The target was the DNA binding methylated-DNA--cysteine S-methyltransferase from Basidiomycota.

Target sequence: MAAQPFDAAQFHAHVYQIVRLIPSGHVTSYGHIARLAGSPSHSRMVGSALKYLQDDSVPWQRVIGASGAISERGDGGQGARRQADRLREEGVEVTEPQGAGVGVGGQFKVSLSTYGWFPESVQLEDE

Starting nanobody binder, numbered sequentially along the chain: EVQLVESGGGVVQPGGSLRLSCAASGFTLSDSPTYWYRQAAGIERELIARILESGKIFYVDSVKGRFTISRDNSENTMYLQMNSLRAEDTGLYYCAKGAGESSSGYSTIIWGQGTLVTVSS

Backbone model:
């Protein structure tokens, strides 16, 4: 019996469901979302799902790196700064980058022990 | 078992005041971040105030200057004093607890059941 093929569209739909579950004022990691979606090896695809997001109601700003770092986007730090600002509006403390700033070695940081949301499981619906 | 029980909700006129209470059991309030959220019809449940283990406090702009979060560690109770209430403050008010430290690596939010605040003439 052949292994079940990976369903990227279903994975994206699950990612969006999970992101909507993140409470305001909290964050979670790309890897944890991948795990909740049943595909722990696909954390990079979580980033892709959010990059191509078409629905403004999905609170993408609540997803950050496993170290607490807001991900770089190769745009001189503009996207990371926008994300940091949206998190601050929700009550999440975001530490400013050290040194020369975002894109040259410094990153915006969030305390995962304070602001993290890492449930063991969530209830998801298939399409 | 960890429980949070809100009380103090009711009907109040615009400009009035209410004090909400959140009685905690099964944990010590000062050991976890604790929160007040509210939910109006058709809107996601939103954080409005938070107090960290350290006592550091946050308010969203829409309530800053009007609402005061506090806790009484001897009573293991958190409060939300709401002054200068407006129609847009109407909603279900929840207290909530962050997981704090977790030995399993998982953390989630524990919610109370909510207390209704209605601001109307």
């Amino acid at each position: 019996m052949a292994a079940q093929p990976f369903d990227a569209a279903q994975f994206h739909a699950h990612v969006y469901q999970i992101v909507r579950l993140i409470p305001s004022g909290h964050v979670t990691s790309y890897g944890h979302i991948a795990r909740l979606a049943g595909s722990p090896s696909h954390s990079r695809m979580v980033g892709s799902a959010l990059k191509y997001l078409q629905d403004d109601s999905v609170p993408w700003q609540r997803v950050i790196g496993a170290s607490g770092a807001i991900s770089e986007r190769g745009d001189g730090g503009q996207g990371a700064r926008r994300q940091a600002d949206r998190l601050r509006e929700e009550g999440v403390e975001v530490t400013e980058p050290q040194g020369a700033g975002v894109g040259v070695g410094g990153q915006f940081k969030v305390s995962l022990s304070t602001y993290g949301w890492f449930p063991e499981s969530v209830q998801l619906e298939d399409e | 078992e960890v429980q949070l029980v809100e009380s103090g909700g009711g009907v109040v006129q615009p400009g009035g005041s209410l004090r909400l209470s959140c009685a905690a059991s099964g944990f010590t309030l000062s050991d976890s971040p604790t929160y007040w959220y509210r939910q109006a019809a058709g809107i996601e449940r939103e954080l409005i105030a938070r107090i960290l283990e350290s006592g550091k406090i946050f308010y969203v702009d829409s309530v800053k200057g009007r609402f005061t979060i506090s806790r009484d560690n001897s009573e293991n109770t958190m409060y939300l004093q709401m002054n200068s209430l407006r129609a847009e403050d109407t909603g279900l008010y929840y207290c909530a607890k962050g997981a704090g430290e977790s030995s399993s690596g998982y953390s989630t939010i524990i919610w109370g059941q909510g207390t209704l605040v209605t601001v109307s003439s």

All structures and outcomes described here were computed from models of the binding interface, not measured.

## Mutant 1: Y35E, A99Y, S107L

The Y35E/A99Y/S107L change seemed to help predicted binding. In the binder's CDR1, E35 kept the tyrosine's hydrogen bond to target H26, though not its packing. In CDR3, Y99 packed against target S113 and hydrogen-bonded to its backbone, where alanine had made no lasting contact. L107 preserved the main-chain hydrogen bond with target F118 and added packing against G116 and F118.

The larger CDR3 side chains plausibly buried more surface, although no mutation could be credited alone. This mutant became the parent, the design on which further mutations were made.

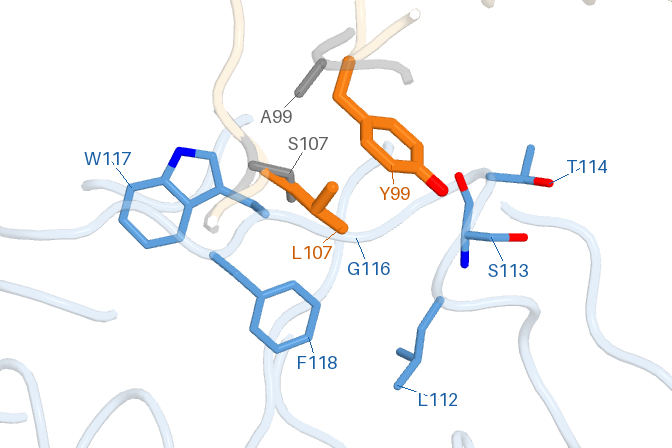
S107L and A99Y near target S113, G116 and F118, with old side chains in gray, new ones in orange and target residues in blue. In every panel, a dashed line is a polar contact in that particular model; only those that persist from model to model count as bonds in the text.

## Mutant 2: E35L, Y99H

With E35L and Y99H, predicted binding deteriorated sharply. The mutant could not be placed reliably on the target, so its contacts were unknown. A leucine side chain could not form the hydrogen bond to target H26 that both tyrosine and glutamate had supplied, and the shorter histidine may have fallen short of target S113. The parent was kept.

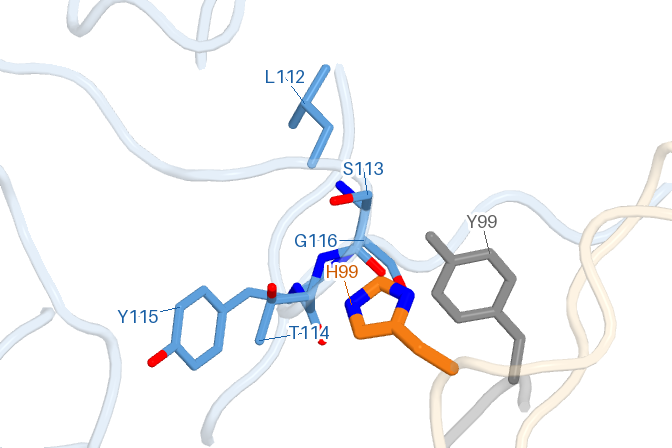
Y99H superimposed on the parent's pose, near target S113 and T114.

## Mutant 3: G100K, S104T

The G100K/S104T mutant was predicted to bind more avidly than the parent. Neither CDR3 position touched the target steadily before or after mutation, and the one new feature, binder E101 lying near the like-charged target E120, would ordinarily be unfavorable. The contacts therefore did not explain the gain. Both mutations were carried forward.

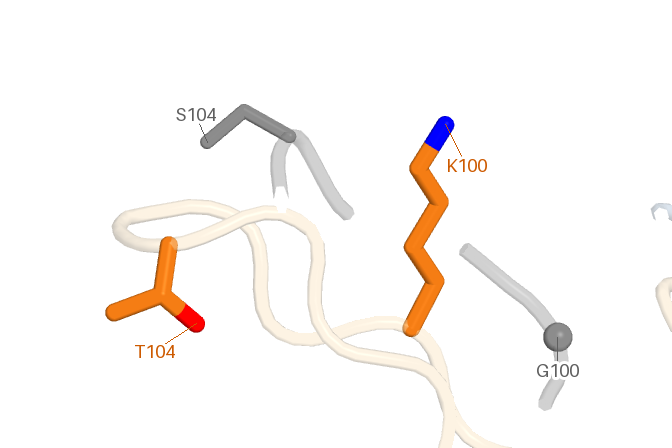
G100K and S104T, with the old binder superimposed on the new pose and no target residue near enough to draw.

## Mutant 4: Y106F, L107S

Within the binder's CDR3, Y106F and L107S greatly decreased computed affinity. No dependable complex emerged. In the parent, Y106 lay against target H32, F118, P119 and E120, while L107 covered target G116 and F118. The mutations removed a hydroxyl from the first position and nonpolar bulk from the second. Since the starting design had docked with serine at 107, lost leucine packing seemed an incomplete explanation. Neither mutation was retained.

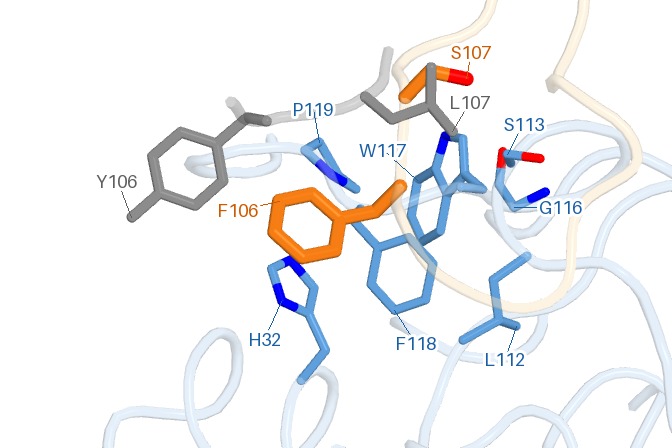
Y106F and L107S on the parent's pose, beside target H32, G116, F118 and P119.

## Mutant 5: R50Y, F58I

Modelled with the target, the R50Y/F58I mutant was seemingly a far weaker binder. Its position was uncertain, but the parent showed what was at stake in CDR2. Binder R50 hydrogen-bonded to the backbone of target G25 and G91 and rested against G25 and Y115, while binder F58 lay on target E90 and G91. Tyrosine probably could not bridge two backbone sites as arginine did, and isoleucine offered no flat ring. The parent stood.

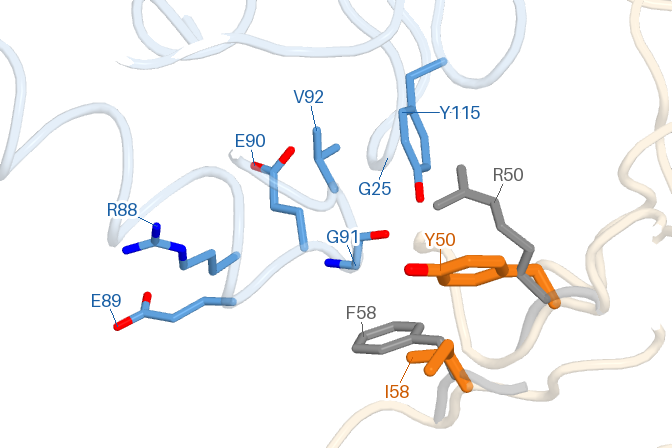
R50Y and F58I on the parent's pose, near target G25, E90, G91 and Y115.

## Mutant 6: R50L, L52I, I109F

Predicted binding strength for R50L/L52I/I109F was far lower than for the parent. The model gave no trustworthy binding mode. Leucine lacked the hydrogen-bond donors of binder R50, and phenylalanine may have crowded the space that I109 occupied against target H26 and W117. Binder L52 had only grazed target T114 and Y115, though its part could not be separated. All three mutations were dropped.

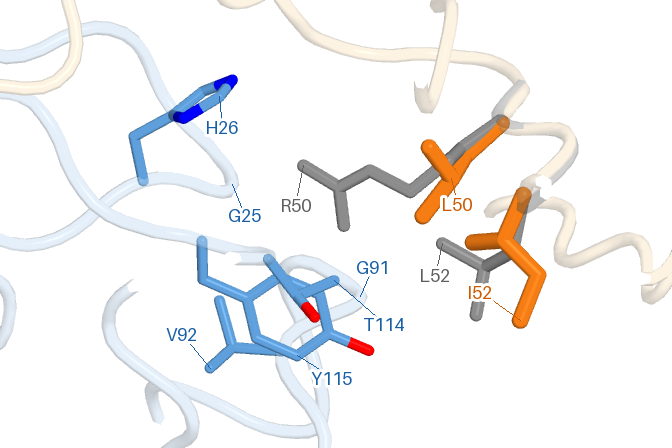
R50L and L52I on the parent's pose, near target G25, G91, T114 and Y115.

## Mutant 7: K56R, Y106G

The K56R/Y106G change seemed to hurt predicted binding badly. In CDR2, arginine maintained the lysine's salt bridge to target E93 but lost the accompanying packing. Glycine at binder position 106 merely brushed target F118 and E120, where tyrosine had covered a broad patch. Removal of the ring was the likelier cause, and the parent was retained.

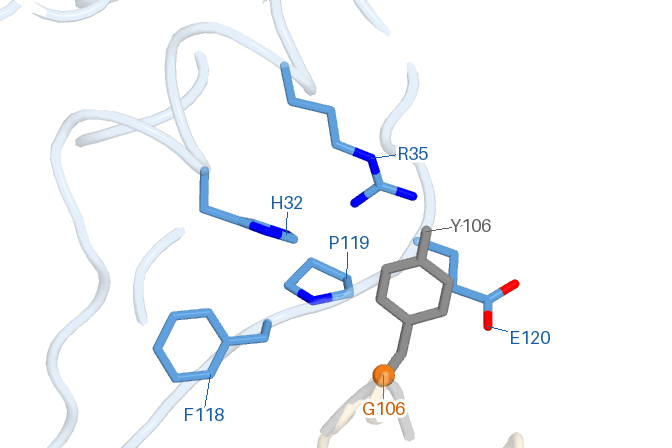
Y106G beside target H32, R35, F118, P119 and E120.

## Mutant 8: K56S, T108D

With K56S and T108D, predicted binding held about steady. Binder S56 gave up both the salt bridge and the packing with target E93. In CDR3, D108 gained a hydrogen bond to target W117 and packed against P119, which threonine had only skimmed. The gain may have offset the loss, or both may have mattered little. Neither mutation was carried forward.

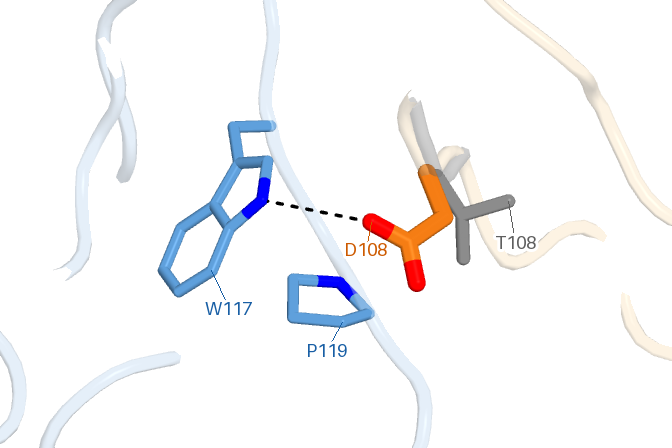
T108D beside target W117 and P119.

## Mutant 9: P33Q, L107E

The P33Q/L107E mutant was expected to bind far less avidly than the parent. It found no well-defined position on the target. Glutamate put a charge where binder L107 had met target G116 and F118, probably a poor match for that nonpolar surface. Binder P33 had scarcely touched target T114, but replacing a proline could also have loosened CDR1. The parent was unchanged.

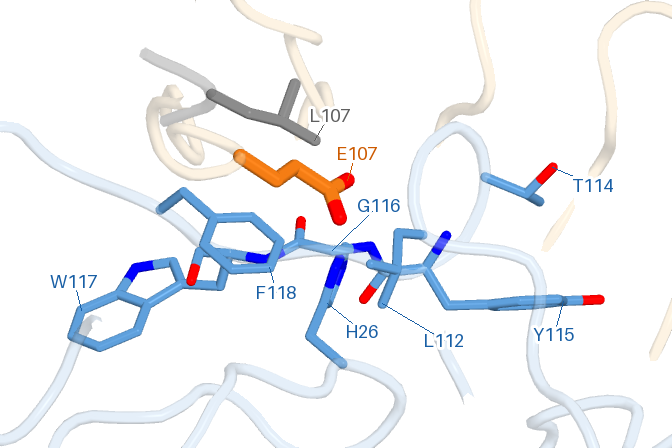
L107E on the parent's pose, near target G116, W117 and F118.

## Mutant 10: P33H, R50L, K56Y

Together, P33H, R50L and K56Y greatly decreased the binder's predicted affinity. The complex was too uncertain to interpret. Besides the CDR1 proline, the mutant lacked two positive side chains, one that had bonded to the backbone of target G25 and G91 and one that had paired with E93. Loss of K56 had been tolerated in mutant 8, which pointed tentatively to R50L. The mutations were discarded.

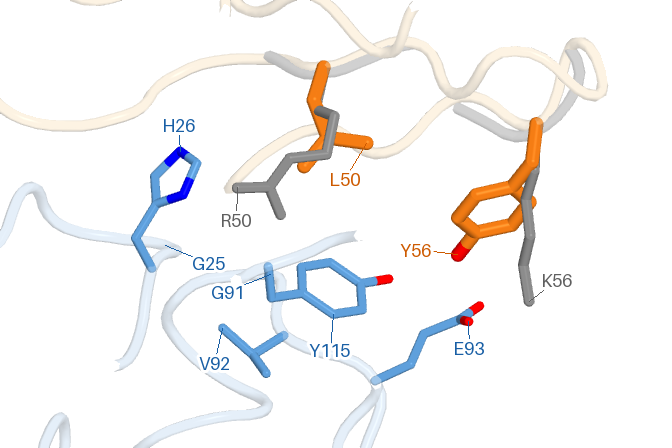
R50L and K56Y on the parent's pose, near target G25, G91, E93 and Y115.

## Mutant 11: I57T, Y106T

Modelled in complex, the I57T/Y106T mutant was seemingly a weaker binder. Position 57 in CDR2 made no lasting contact with either side chain. T106 still packed against target P119 and E120 but no longer against H32 or F118, and packing by binder E35, R50 and K56 also diminished. Threonine apparently replaced part of the ring's surface, consistent with a milder loss than in the glycine-bearing mutant 7. The parent was kept.

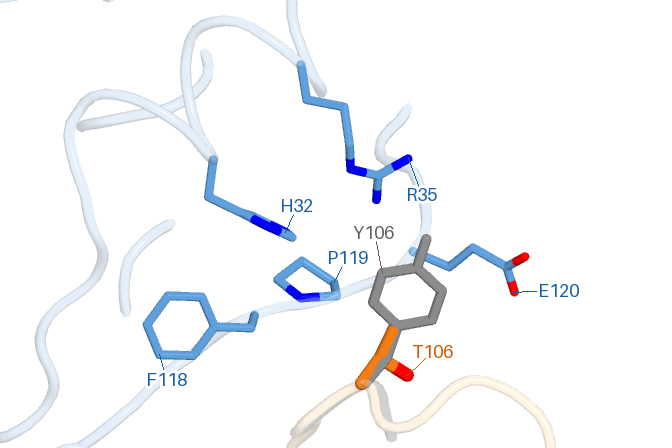
Y106T beside target H32, R35, F118, P119 and E120.

## Mutant 12: K56P, I109T

Computed binding strength for K56P/I109T was far below the parent's. No reliable arrangement was found. Proline removed the charge that paired with target E93 and, unlike serine, may have distorted the CDR2 backbone. Threonine offered less nonpolar surface than isoleucine to the rings of target H26 and W117. Either could have been responsible, and neither was kept.

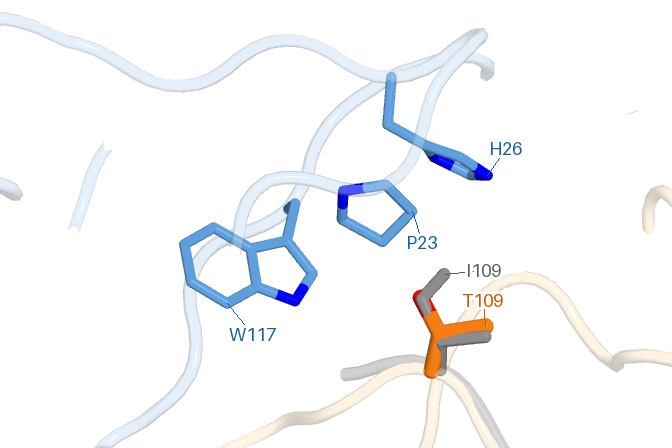
I109T on the parent's pose, near target P23, H26 and W117.

## Mutant 13: R50N, F58T

The R50N/F58T change seemed to hurt modelled binding severely. The mutant did not dock convincingly. Asparagine could donate hydrogen bonds but was probably too short to span target G25 and G91, and threonine lacked the broad face that phenylalanine had laid on target E90 and G91. As in mutant 5, the two effects were inseparable, and the parent remained.

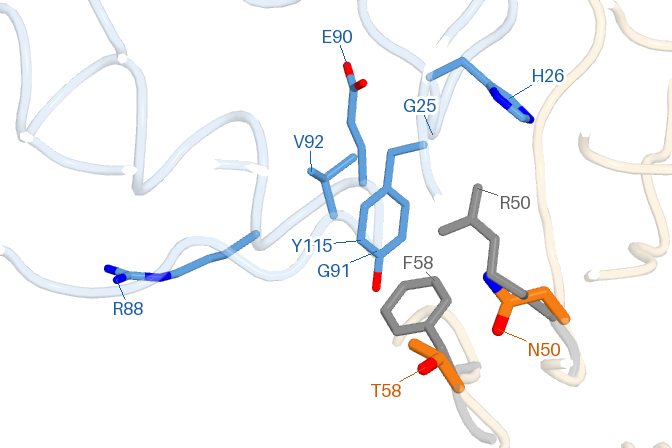
R50N and F58T on the parent's pose, near target G25, E90, G91 and Y115.

## Mutant 14: E35S, F58V, T108D

With E35S, F58V and T108D, predicted binding deteriorated greatly. The binding mode was unresolved. Because T108D had been accommodated in mutant 8, suspicion fell on the two shortened side chains: serine may not have reached target H26, and valine would have covered less of target E90 and G91. None of the mutations was adopted.

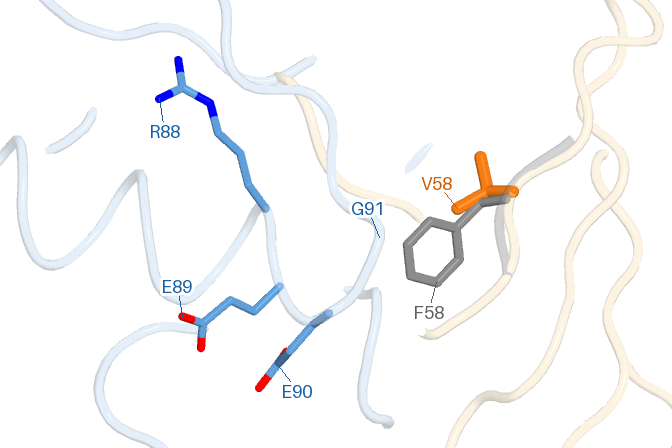
F58V on the parent's pose, beside target R88, E89, E90 and G91.

## Mutant 15: F58R, L107G, I109Q

The F58R/L107G/I109Q mutant was predicted to bind much less avidly than the parent. It yielded no credible complex. The three original side chains had packed against target E90 and G91, G116 and F118, and H26 and W117, respectively. Making one charged, removing another and making the third polar presumably stripped away much of the hydrophobic contact. The parent was retained.

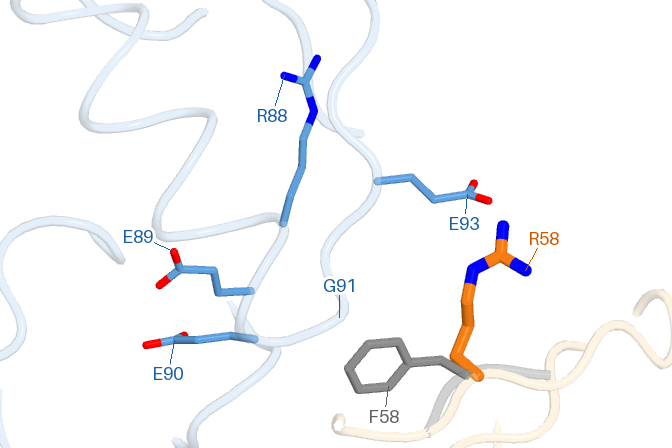
F58R on the parent's pose, near target E89, E90, G91 and E93.

## Mutant 16: G98A, L107M

Within the binder's CDR3, G98A and L107M increased predicted affinity. A98 lightly touched target H26, where glycine had made no steady contact. M107 kept the main-chain hydrogen bond with target F118 and the packing against G116 and F118, and also reached S113. Elsewhere, binder E35 and K56 lost their packing, while E101 no longer lay close to target E120.

The longer, flexible methionine may have fitted the surface better, and alanine may have steadied the loop, but their shares were unknown. This mutant became the parent.

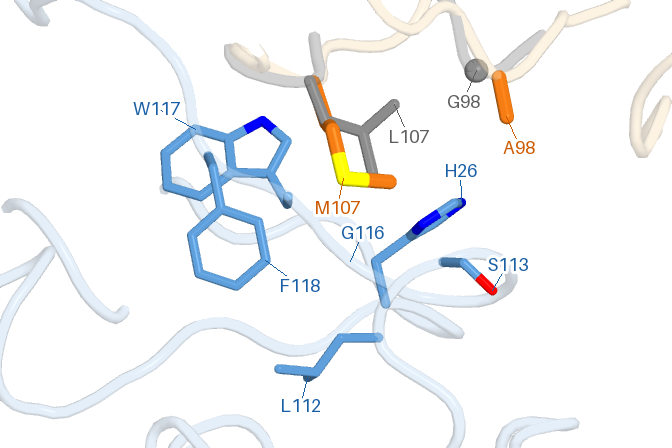
L107M and G98A near target H26, S113, G116 and F118.

## Mutant 17: F58Y, T108V

Modelled with the target, the F58Y/T108V mutant was seemingly a much weaker binder. Despite the conservative substitutions, it could not be positioned with any certainty. The hydroxyl added to binder F58 may have fitted poorly near target E90 and G91, while valine removed the hydroxyl of T108, which in this parent packed against target P119. The contacts did not settle the cause, and the parent was kept.

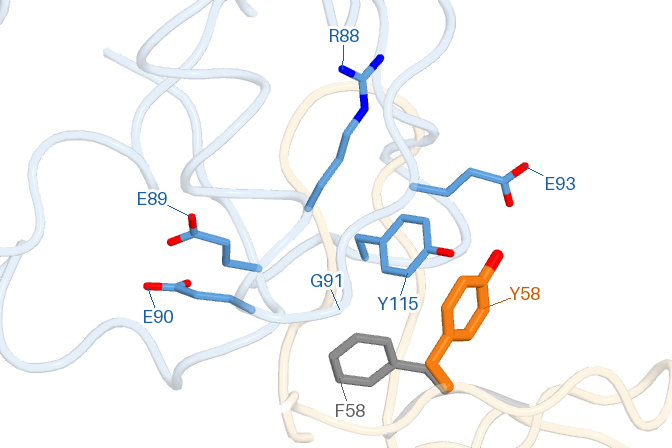
F58Y on the parent's pose, near target E90, G91, E93 and Y115.

## What the predictions favored

The best design was mutant 16, which carried Y35E, G98A, A99Y, G100K, S104T and S107M relative to the start and was predicted to bind far better than it.

Final sequence: EVQLVESGGGVVQPGGSLRLSCAASGFTLSDSPTEWYRQAAGIERELIARILESGKIFYVDSVKGRFTISRDNSENTMYLQMNSLRAEDTGLYYCAKAYKESSTGYMTIIWGQGTLVTVSS

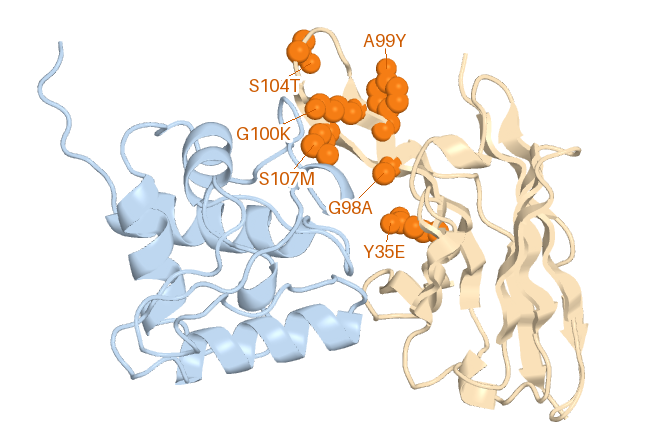
The whole final complex, with the target in pale blue, the binder in pale orange and side chains that differ from the start as orange spheres.

In CDR3, the predictions favored broad packing. Tyrosine at binder position 106 covered target H32, R35, P119 and E120 and hydrogen-bonded to R35. Position 107 suited a sizeable nonpolar side chain, leucine or methionine, over target G116 and F118, with its main chain bonded to F118. Binder T108 rested on target P119, and the nonpolar I109 on target H26.

In CDR2, they favored arginine at 50 to bridge the backbone of target G25 and G91, and phenylalanine at 58 to lie on target E90 and G91. The salt bridge from binder K56 to target E93 appeared dispensable, at least alongside T108D. In CDR1, position 35 suited a side chain able to hydrogen-bond to target H26. The framework, never mutated, completed the interface: Y37 bonded to target S24 and H26, L47 to S24 and E44 to R62, while W111 packed against target P23.

The predictions disfavored shrinking binder Y106, putting small or charged residues at 107, placing leucine or serine at 35, and replacing R50, F58 or I109, even conservatively in the case of F58. Because every mutant combined several mutations, these preferences remained inferences from recurring patterns.